Q: The target is a DUF6883 domain-containing protein from Dethiosulfovibrio, possibly just one domain of it: MASLNNLTIEIPEAKIFRYALNEQHPSGKHKAFVFESVLGFNSSNGDKLIEKIKAAVLQNVDRLTEKGRTPDGSLRYELILEIEGENGRVAKVLTAWQKIGSTLRLVTIHVCKNR

The starting design is an antibody Fv: VH: QVQLQQPGAELVKPGASVKLSCKASGYTFDDFAMHWVKQRPGRGLEWIGRIAPEYGTAKYNEKFKSKATLTVDKPSSTAYMQLSSLTSEDSAVYYCARISGGPSGQLSYWGQGTTLTVSS VL: QAVVTQESALTTSPGETVTLTCRSSTGAVTTFNNANWVQEKPDHLFTGLIGGTSSRQPGVPARFSGSLIGDKAALTITGAQTEDEAIYFCALRYGGHTVFGGGTKLTVL

Predicted starting complex, target first:
């Protein structure tokens, strides 16, 4: 496990608004449907999802699981977070990260169908 | 319709424990978090925590981590809050509450509250 | 731990506009704090009024509106009525936790 002190959490808005919550995206549209139907997140409240993920990963850095390296050599991590949606439902969300120096950058998210 | 049923009152002695119940109806219990709130006169409302019935997992306000334990019984659609090592500071009205189901994050469904009196 | 502060009491008259405020000890209130406004009437009757800073709940009269004003969340009652006499709580979200204010007792005379 790599040292995770003083991490900066980066969640590119495009990963959220252009992909995971974008019902018009050719390859991401069922992610958007699931985030809305399960947790009540859509493009109009996606900033709430970003804040929930940032807070949760910072509170769970000890549970980050190393998953190899990107082609450029950066370490990859995964973390499954329990998220209470804006609709009051709770689900597990897989978050995938790339570590770049002291920055943990979000690669992808999806709602877990099974525990 | 969504209903959260709580007993009206509980009387307990200092040092004891009590388990407060919240029976839910009118929705799929397993799908929604149940929140718990404390109200003392002149002290306003305090969020205690919430439990996810599907997973049996709870999150707590740090102030209540050593005081409250949240559990559920899925077959009876009932949430429980156990309060331990009771003192007069625990005398209060305790509510269970649920988010509306819409996207706004509003606590819209409230039980009528259980008045807990801790008395020697 | 964040502290949420509200006016302890306000007095208004029927037909007047009154604004209740909700301040965070951590800085300016933003939409990320997801301000909630809840009305308590006698016998512990709670009614959710506003969620997500400004979203009025179904069945809530249009005279209730939520907003951000300066660094605070605000509940504005435009044309107060005698039945609006109640205690009003705001709640602000911080990560996974919710913090309630102390409540504002609104008197309508």
């Amino acid at each position: 496990m790599a040292s995770l002190n003083n991490l900066t959490i980066e969640i590119p808005e495009a990963k959220i608004f252009r992909y995971a919550l974008n019902e018009q995206h050719p390859s991401g549209k069922h992610k958007a449907f699931v985030f809305e139907s399960v947790l009540g997140f859509n493009s109009s409240n996606g900033d709430k999802l970003i804040e929930k993920i940032k807070a949760a990963v910072l509170q769970n850095v000890d549970r980050l699981t190393e998953k190899g390296r990107t082609p450029d050599g950066s370490l990859r991590y995964e973390l499954i977070l329990e998220i209470e949606g804006e609709n009051g439902r709770v689900a597990k969300v897989l978050t995938a990260w790339q570590k770049i120096g002291s920055t943990l950058r979000l690669v992808t998210i999806h709602v877990c169908k099974n525990r | 319709q969504v209903q959260l049923q709580q007993p009206g009152a509980e009387l307990v002695k200092p040092g004891a424990s009590v388990k407060l119940s919240c029976k839910a109806s009118g929705y799929t219990f397993d799908d929604f978090a149940m929140h718990w709130v404390k109200q003392r006169p002149g002290r306003g409302l305090e969020w205690i925590g919430r439990i996810a019935p599907e997973y049996g997992t709870a999150k707590y306000n740090e102030k209540f981590k050593s005081k409250a334990t949240l559990t559920v019984d899925k077959p009876s659609s009932t949430a429980y809050m156990q309060l331990s090592s009771l003192t007069s500071e625990d005398s209060a009205v305790y509510y269970c509450a649920r988010i509306s189901g819409g996207p706004s994050g509003q606590l819209s469904y409230w039980g009528q509250g259980t008045t807990l009196t801790v008395s020697s | 731990q964040a502290v949420v502060t509200q006016e302890s009491a306000l007095t208004t008259s029927p037909g007047e506009t009154v604004t209740l405020t909700c301040r965070s000890s951590t800085g300016a209130v933003t939409t990320f704090n997801n301000a909630n406004w809840v009305q308590e009437k006698p016998d512990h009757l709670f009614t959710g009024l506003i969620g997500g800073t400004s979203s009025r709940q179904p069945g809530v009269p249009a005279r209730f509106s939520g907003s951000l004003i300066g660094d605070k969340a605000a509940l504005t009652i435009t044309g107060a009525q005698t039945e609006d006499e109640a205690i009003y709580f705001c709640a602000l979200r911080y990560g996974g936790h919710t913090v309630f204010g102390g409540g504002t007792k609104l008197t309508v005379l």

How does it sit on the target?

A: The heavy chain covers the target's strand-loop-strand segment from Glu82 to Lys92, while the light chain meets a helix carrying Asp47, Lys48 and Glu51. Residues are numbered sequentially along each chain, not by an antibody scheme. Every structure and every effect on binding described here is computed, not measured.

Q: What does heavy-chain Y55G do? Tyr55, in CDR-H2, lies against the target's Glu82, Val90, Ala91, Lys92 and Arg115 and hydrogen-bonds to the Lys92 backbone.

A: This variant scores far below the starting design, and the prediction cannot place it reliably. Glycine has no side chain, so the likely cause is the loss of a broad ring covering the target's strands, along with its hydrogen bond.

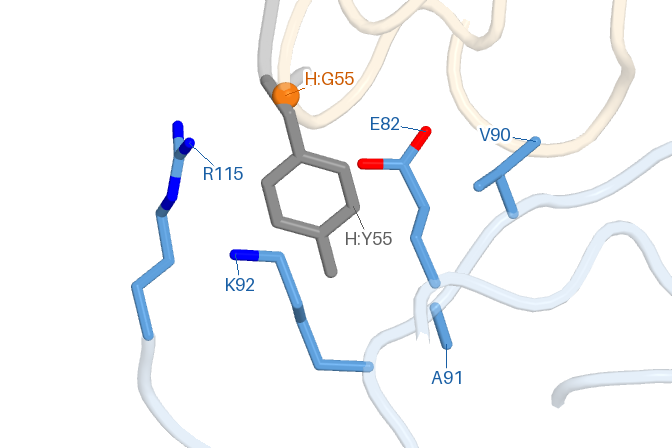
Heavy-chain Y55G laid onto the earlier pose, with the old side chain gray, the new residue orange and the target's Glu82, Val90, Ala91, Lys92 and Arg115 blue. Dashes in these pictures mark polar contacts in a single prediction; a bond that most other predictions lack is treated as absent in the text.

Q: Heavy-chain Phe32, in CDR-H1, rests on the target's Gly88 and Arg89. How does F32N fare?

A: It is a far poorer predicted binder than the starting design, with no trustworthy pose. A small polar amide probably cannot replace a flat ring lying over exposed glycine backbone and the stem of an arginine.

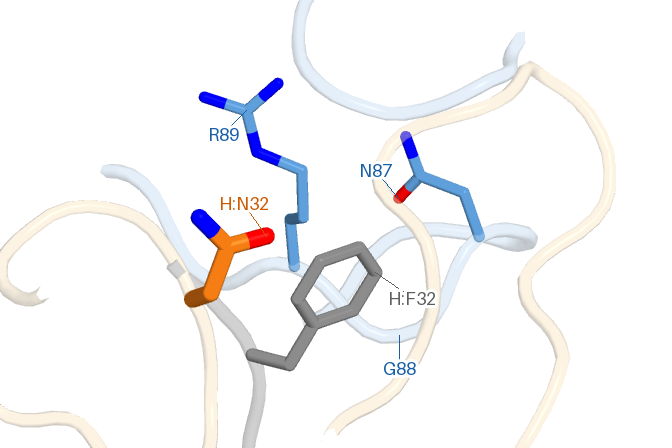
Heavy-chain F32N with the target's Asn87, Gly88 and Arg89.

Q: And light-chain F32L? That phenylalanine, in CDR-L1, touches Asp47 and Glu51 on the target's helix.

A: The mutation is expected to enhance affinity, and this variant becomes the current lead. Leu32 contacts the target's Asp47 and Lys48. A smaller, branched side chain may fit better against the helix and the hydrocarbon part of the lysine.

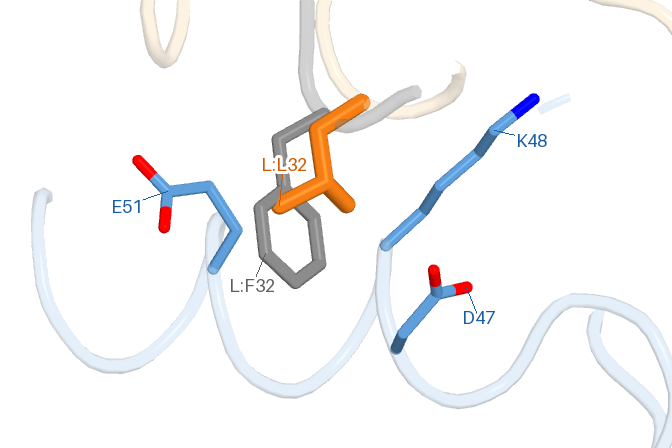
Light-chain F32L with the target's Asp47, Lys48 and Glu51.

Q: Heavy-chain Ser104, in CDR-H3, only grazes the target's Glu86. What happens with S104K?

A: It ranks far worse than the current lead. No dependable pose emerges, so the cause is uncertain. Lysine might seem to suit the acidic residues nearby, but this part of the loop may lack room for a long side chain.

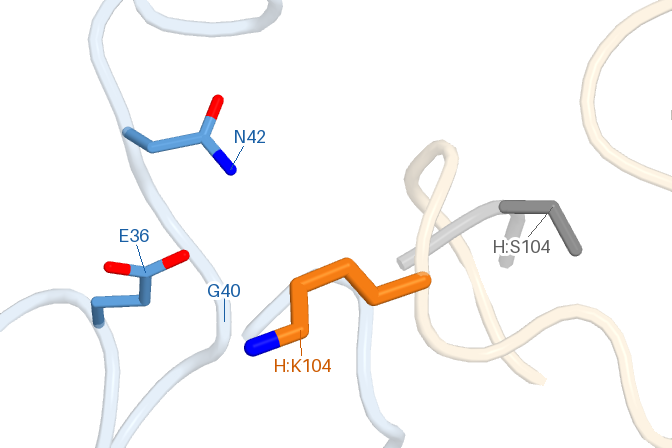
Heavy-chain S104K laid onto the earlier pose, with the target's Glu36, Gly40 and Asn42.

Q: What about heavy-chain D31E? Asp31, in CDR-H1, leans on the target's Arg89 and forms a salt bridge with it.

A: It scores about level with the current lead, which stays in place. Glu31 keeps both the packing and the salt bridge, while heavy-chain Tyr55 loses its hydrogen bond to the target's Lys92 backbone. A longer acid seems to offer no net advantage.

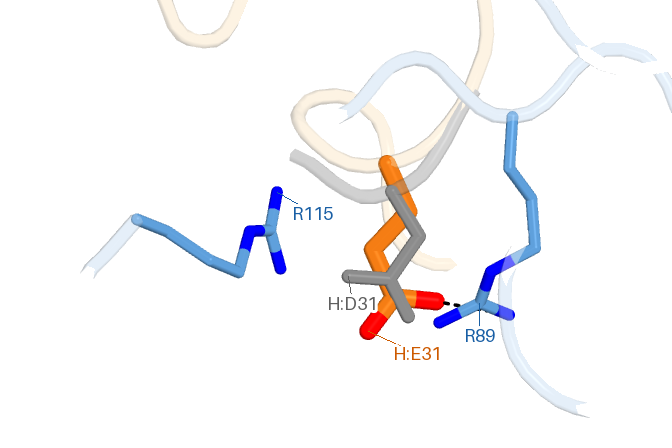
Heavy-chain D31E with the target's Arg89 and Arg115.

Q: Heavy-chain Ile99, in CDR-H3, sits against Asn87 and Gly88 at the target's turn. How does I99F compare?

A: The variant is expected to be a much weaker binder than the current lead, and its placement is unresolved. A rigid ring may be too bulky where the turn approaches the antibody so closely.

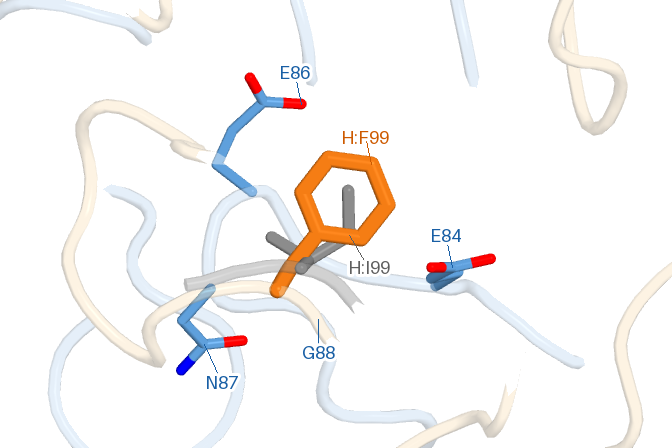
Heavy-chain I99F with the target's Glu84, Glu86, Asn87 and Gly88.

Q: Heavy-chain Thr57, in CDR-H2, hydrogen-bonds to the target's Glu82. What does T57S change?

A: The ranking is essentially unchanged, so the current lead keeps threonine. Ser57 makes the same hydrogen bond, suggesting that the hydroxyl matters more than the methyl group.

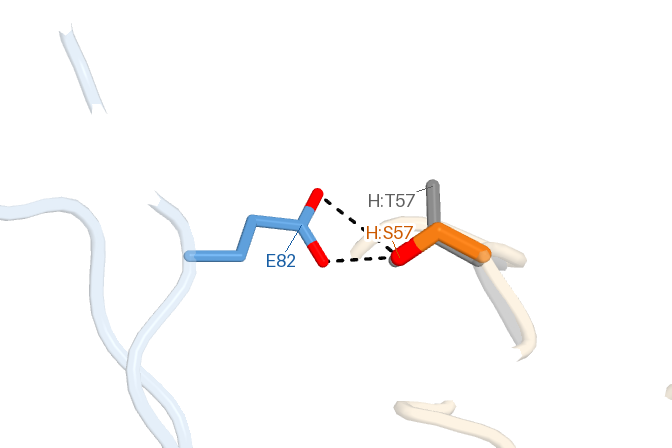
Heavy-chain T57S with the target's Glu82.

Q: Heavy-chain Pro103, in CDR-H3, brushes the target's Gly40, Asn45 and Glu86. What comes of P103R?

A: This variant is a better predicted binder and takes over as the current lead, keeping light-chain F32L. Arg103 forms a salt bridge with the target's Glu36, lies against Gly40 and makes a hydrogen bond involving backbone with Asn45. Heavy-chain Gly101 loses its backbone hydrogen bond to the target's Asn87. Reaching a previously unused acid probably outweighs that loss, though removing proline may also let the loop adjust.

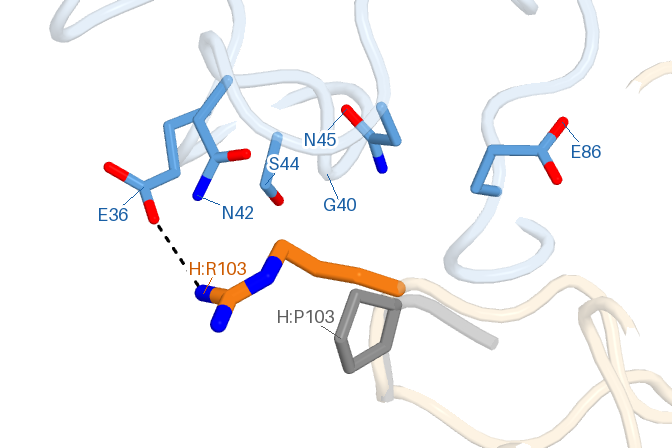
Heavy-chain P103R with the target's Glu36, Gly40, Asn42, Ser44, Asn45 and Glu86.

Q: What does D31V do at heavy-chain Asp31, the salt-bridge partner of the target's Arg89?

A: It scores above the current lead, so D31V joins the two mutations already kept. Val31 gives up the salt bridge but still rests on Arg89, and its backbone now hydrogen-bonds to that of the target's Val90. Heavy-chain Thr57 also settles against the target's Glu82, while heavy-chain Arg50 loses its salt bridge to that residue. Valine favors extended backbone and may help the loop pair with the target's strand. Since either acid ranks worse than valine, charge seems dispensable here.

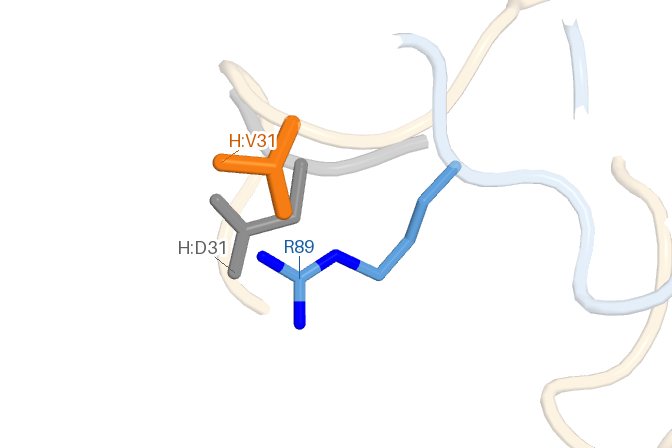
Heavy-chain D31V with the target's Arg89.

Q: How does heavy-chain I99Y fare, replacing the isoleucine against the target's Asn87 and Gly88?

A: It is expected to reduce affinity sharply relative to the current lead, and no reliable pose is found. Tyrosine and phenylalanine give the same outcome, which points to a space too tight for a ring, with or without a hydroxyl.

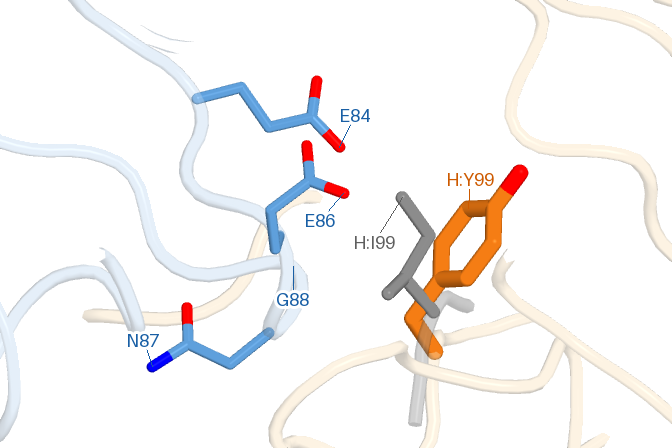
Heavy-chain I99Y with the target's Glu84, Glu86, Asn87 and Gly88.

Q: In the current lead, heavy-chain Gly101 of CDR-H3 makes only glancing contact with the target's Asn87. What about G101R?

A: That variant ranks far worse. Arg101 forms a backbone-to-backbone hydrogen bond with the target's Glu86, but no salt bridge. Light-chain Asn34 also gains a hydrogen bond to Glu86, while heavy-chain Ile99 loses contact with the target's Asn87. Glycine may allow a close fit that arginine disturbs, though these contacts do not fully explain so large a drop.

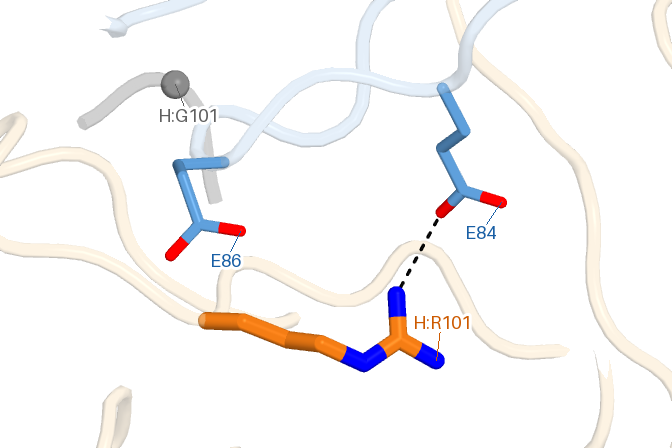
Heavy-chain G101R with the target's Glu84 and Glu86, the old binder laid onto the new pose.

Q: Heavy-chain Thr57 now both hydrogen-bonds to the target's Glu82 and presses against it. What is the effect of T57H?

A: The score falls far below the current lead's, and the binding pose is uncertain. Histidine can donate a hydrogen bond, but its ring is probably too large or wrongly angled for a spot that accepts serine and threonine.

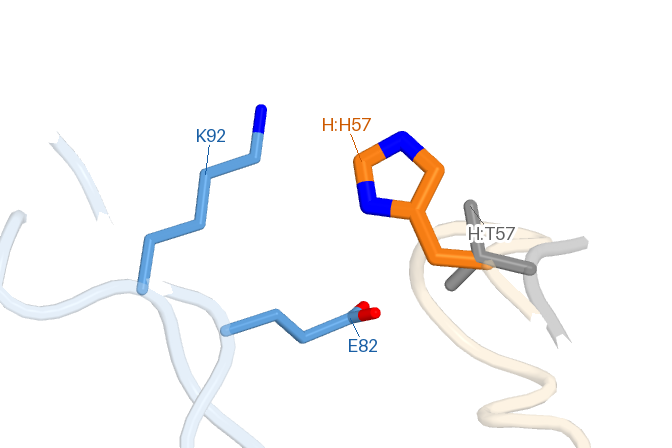
Heavy-chain T57H with the target's Glu82 and Lys92.

Q: Light-chain Arg93, in CDR-L3, forms a salt bridge with the target's Glu86 but lies near the like-charged Lys52. How does R93D do?

A: It is a poorer predicted binder than the current lead. Asp93 holds no consistent contact with the target, although light-chain Asn34 gains a hydrogen bond to Glu86. The salt bridge was apparently worth more than relief from repulsion, and aspartate may be too short to pair with Lys52.

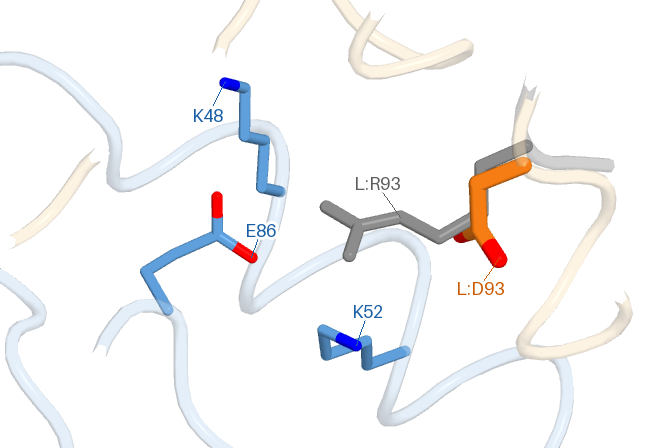
Light-chain R93D with the target's Lys48, Lys52 and Glu86.

Q: And heavy-chain S104M, at the serine that skims the target's Glu86?

A: Compared with the current lead, it is expected to be a far weaker binder. Met104 still hardly reaches Glu86, while heavy-chain Ile99 loses contact with the target's Asn87 and light-chain Arg93 loses its salt bridge to Glu86. Since lysine also scores poorly here, size is a likelier problem than charge: a long side chain may disturb the fit around the target's turn.

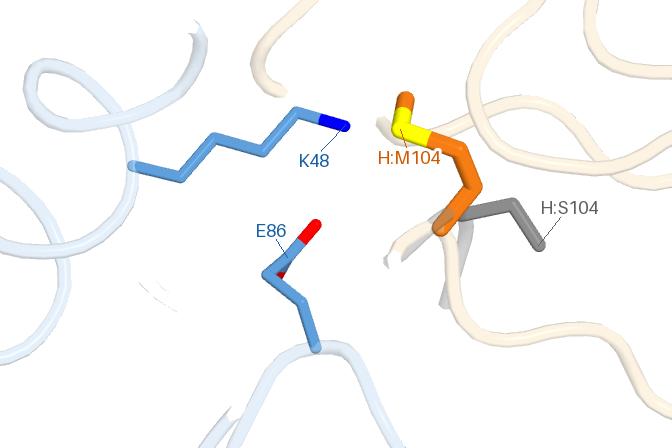
Heavy-chain S104M with the target's Lys48 and Glu86.

Q: Which design ranks best overall?

A: The one combining light-chain F32L with heavy-chain P103R and D31V. It scores far above the starting design, though its predicted interface is only moderately confident.

Its sequence is: VH: QVQLQQPGAELVKPGASVKLSCKASGYTFDVFAMHWVKQRPGRGLEWIGRIAPEYGTAKYNEKFKSKATLTVDKPSSTAYMQLSSLTSEDSAVYYCARISGGRSGQLSYWGQGTTLTVSS VL: QAVVTQESALTTSPGETVTLTCRSSTGAVTTLNNANWVQEKPDHLFTGLIGGTSSRQPGVPARFSGSLIGDKAALTITGAQTEDEAIYFCALRYGGHTVFGGGTKLTVL

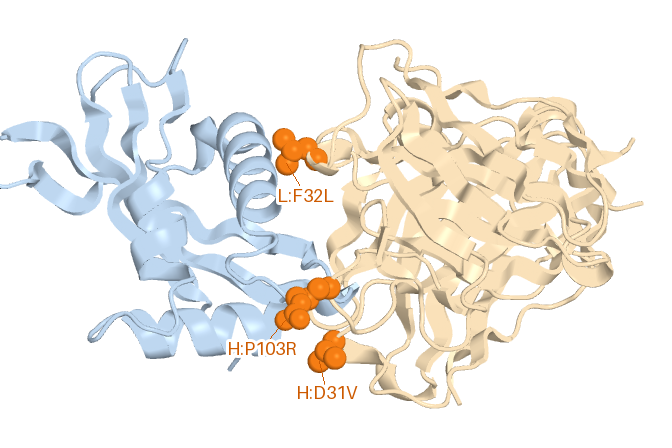
The final complex, with the target pale blue, the binder pale orange and the side chains that differ from the start as orange spheres.

Q: What does this target want from a binder?

A: The predictions favor a close fit along the target's Glu82 to Lys92 segment. On the heavy chain, that means aromatic rings at 32 and 55, a compact aliphatic residue at 99, and valine over an acid at 31, where the backbone pairs with the target's Val90. Leucine is preferred to phenylalanine at light-chain 32, against the helix.

The target's acids favor well-placed partners: heavy-chain Arg103 for Glu36, a small hydroxyl at heavy-chain 57 for Glu82, and light-chain Arg93 for Glu86. Heavy-chain His35 and Arg50 engage the target's Glu84, though neither is varied here.

The predictions argue against removing the heavy-chain rings at 32 and 55, reversing the charge at light-chain 93, or adding bulk at heavy-chain 57, 99, 101 and 104. Positive charge alone is not enough on this acidic surface; it appears to help where the side chain has room and can reach a partner.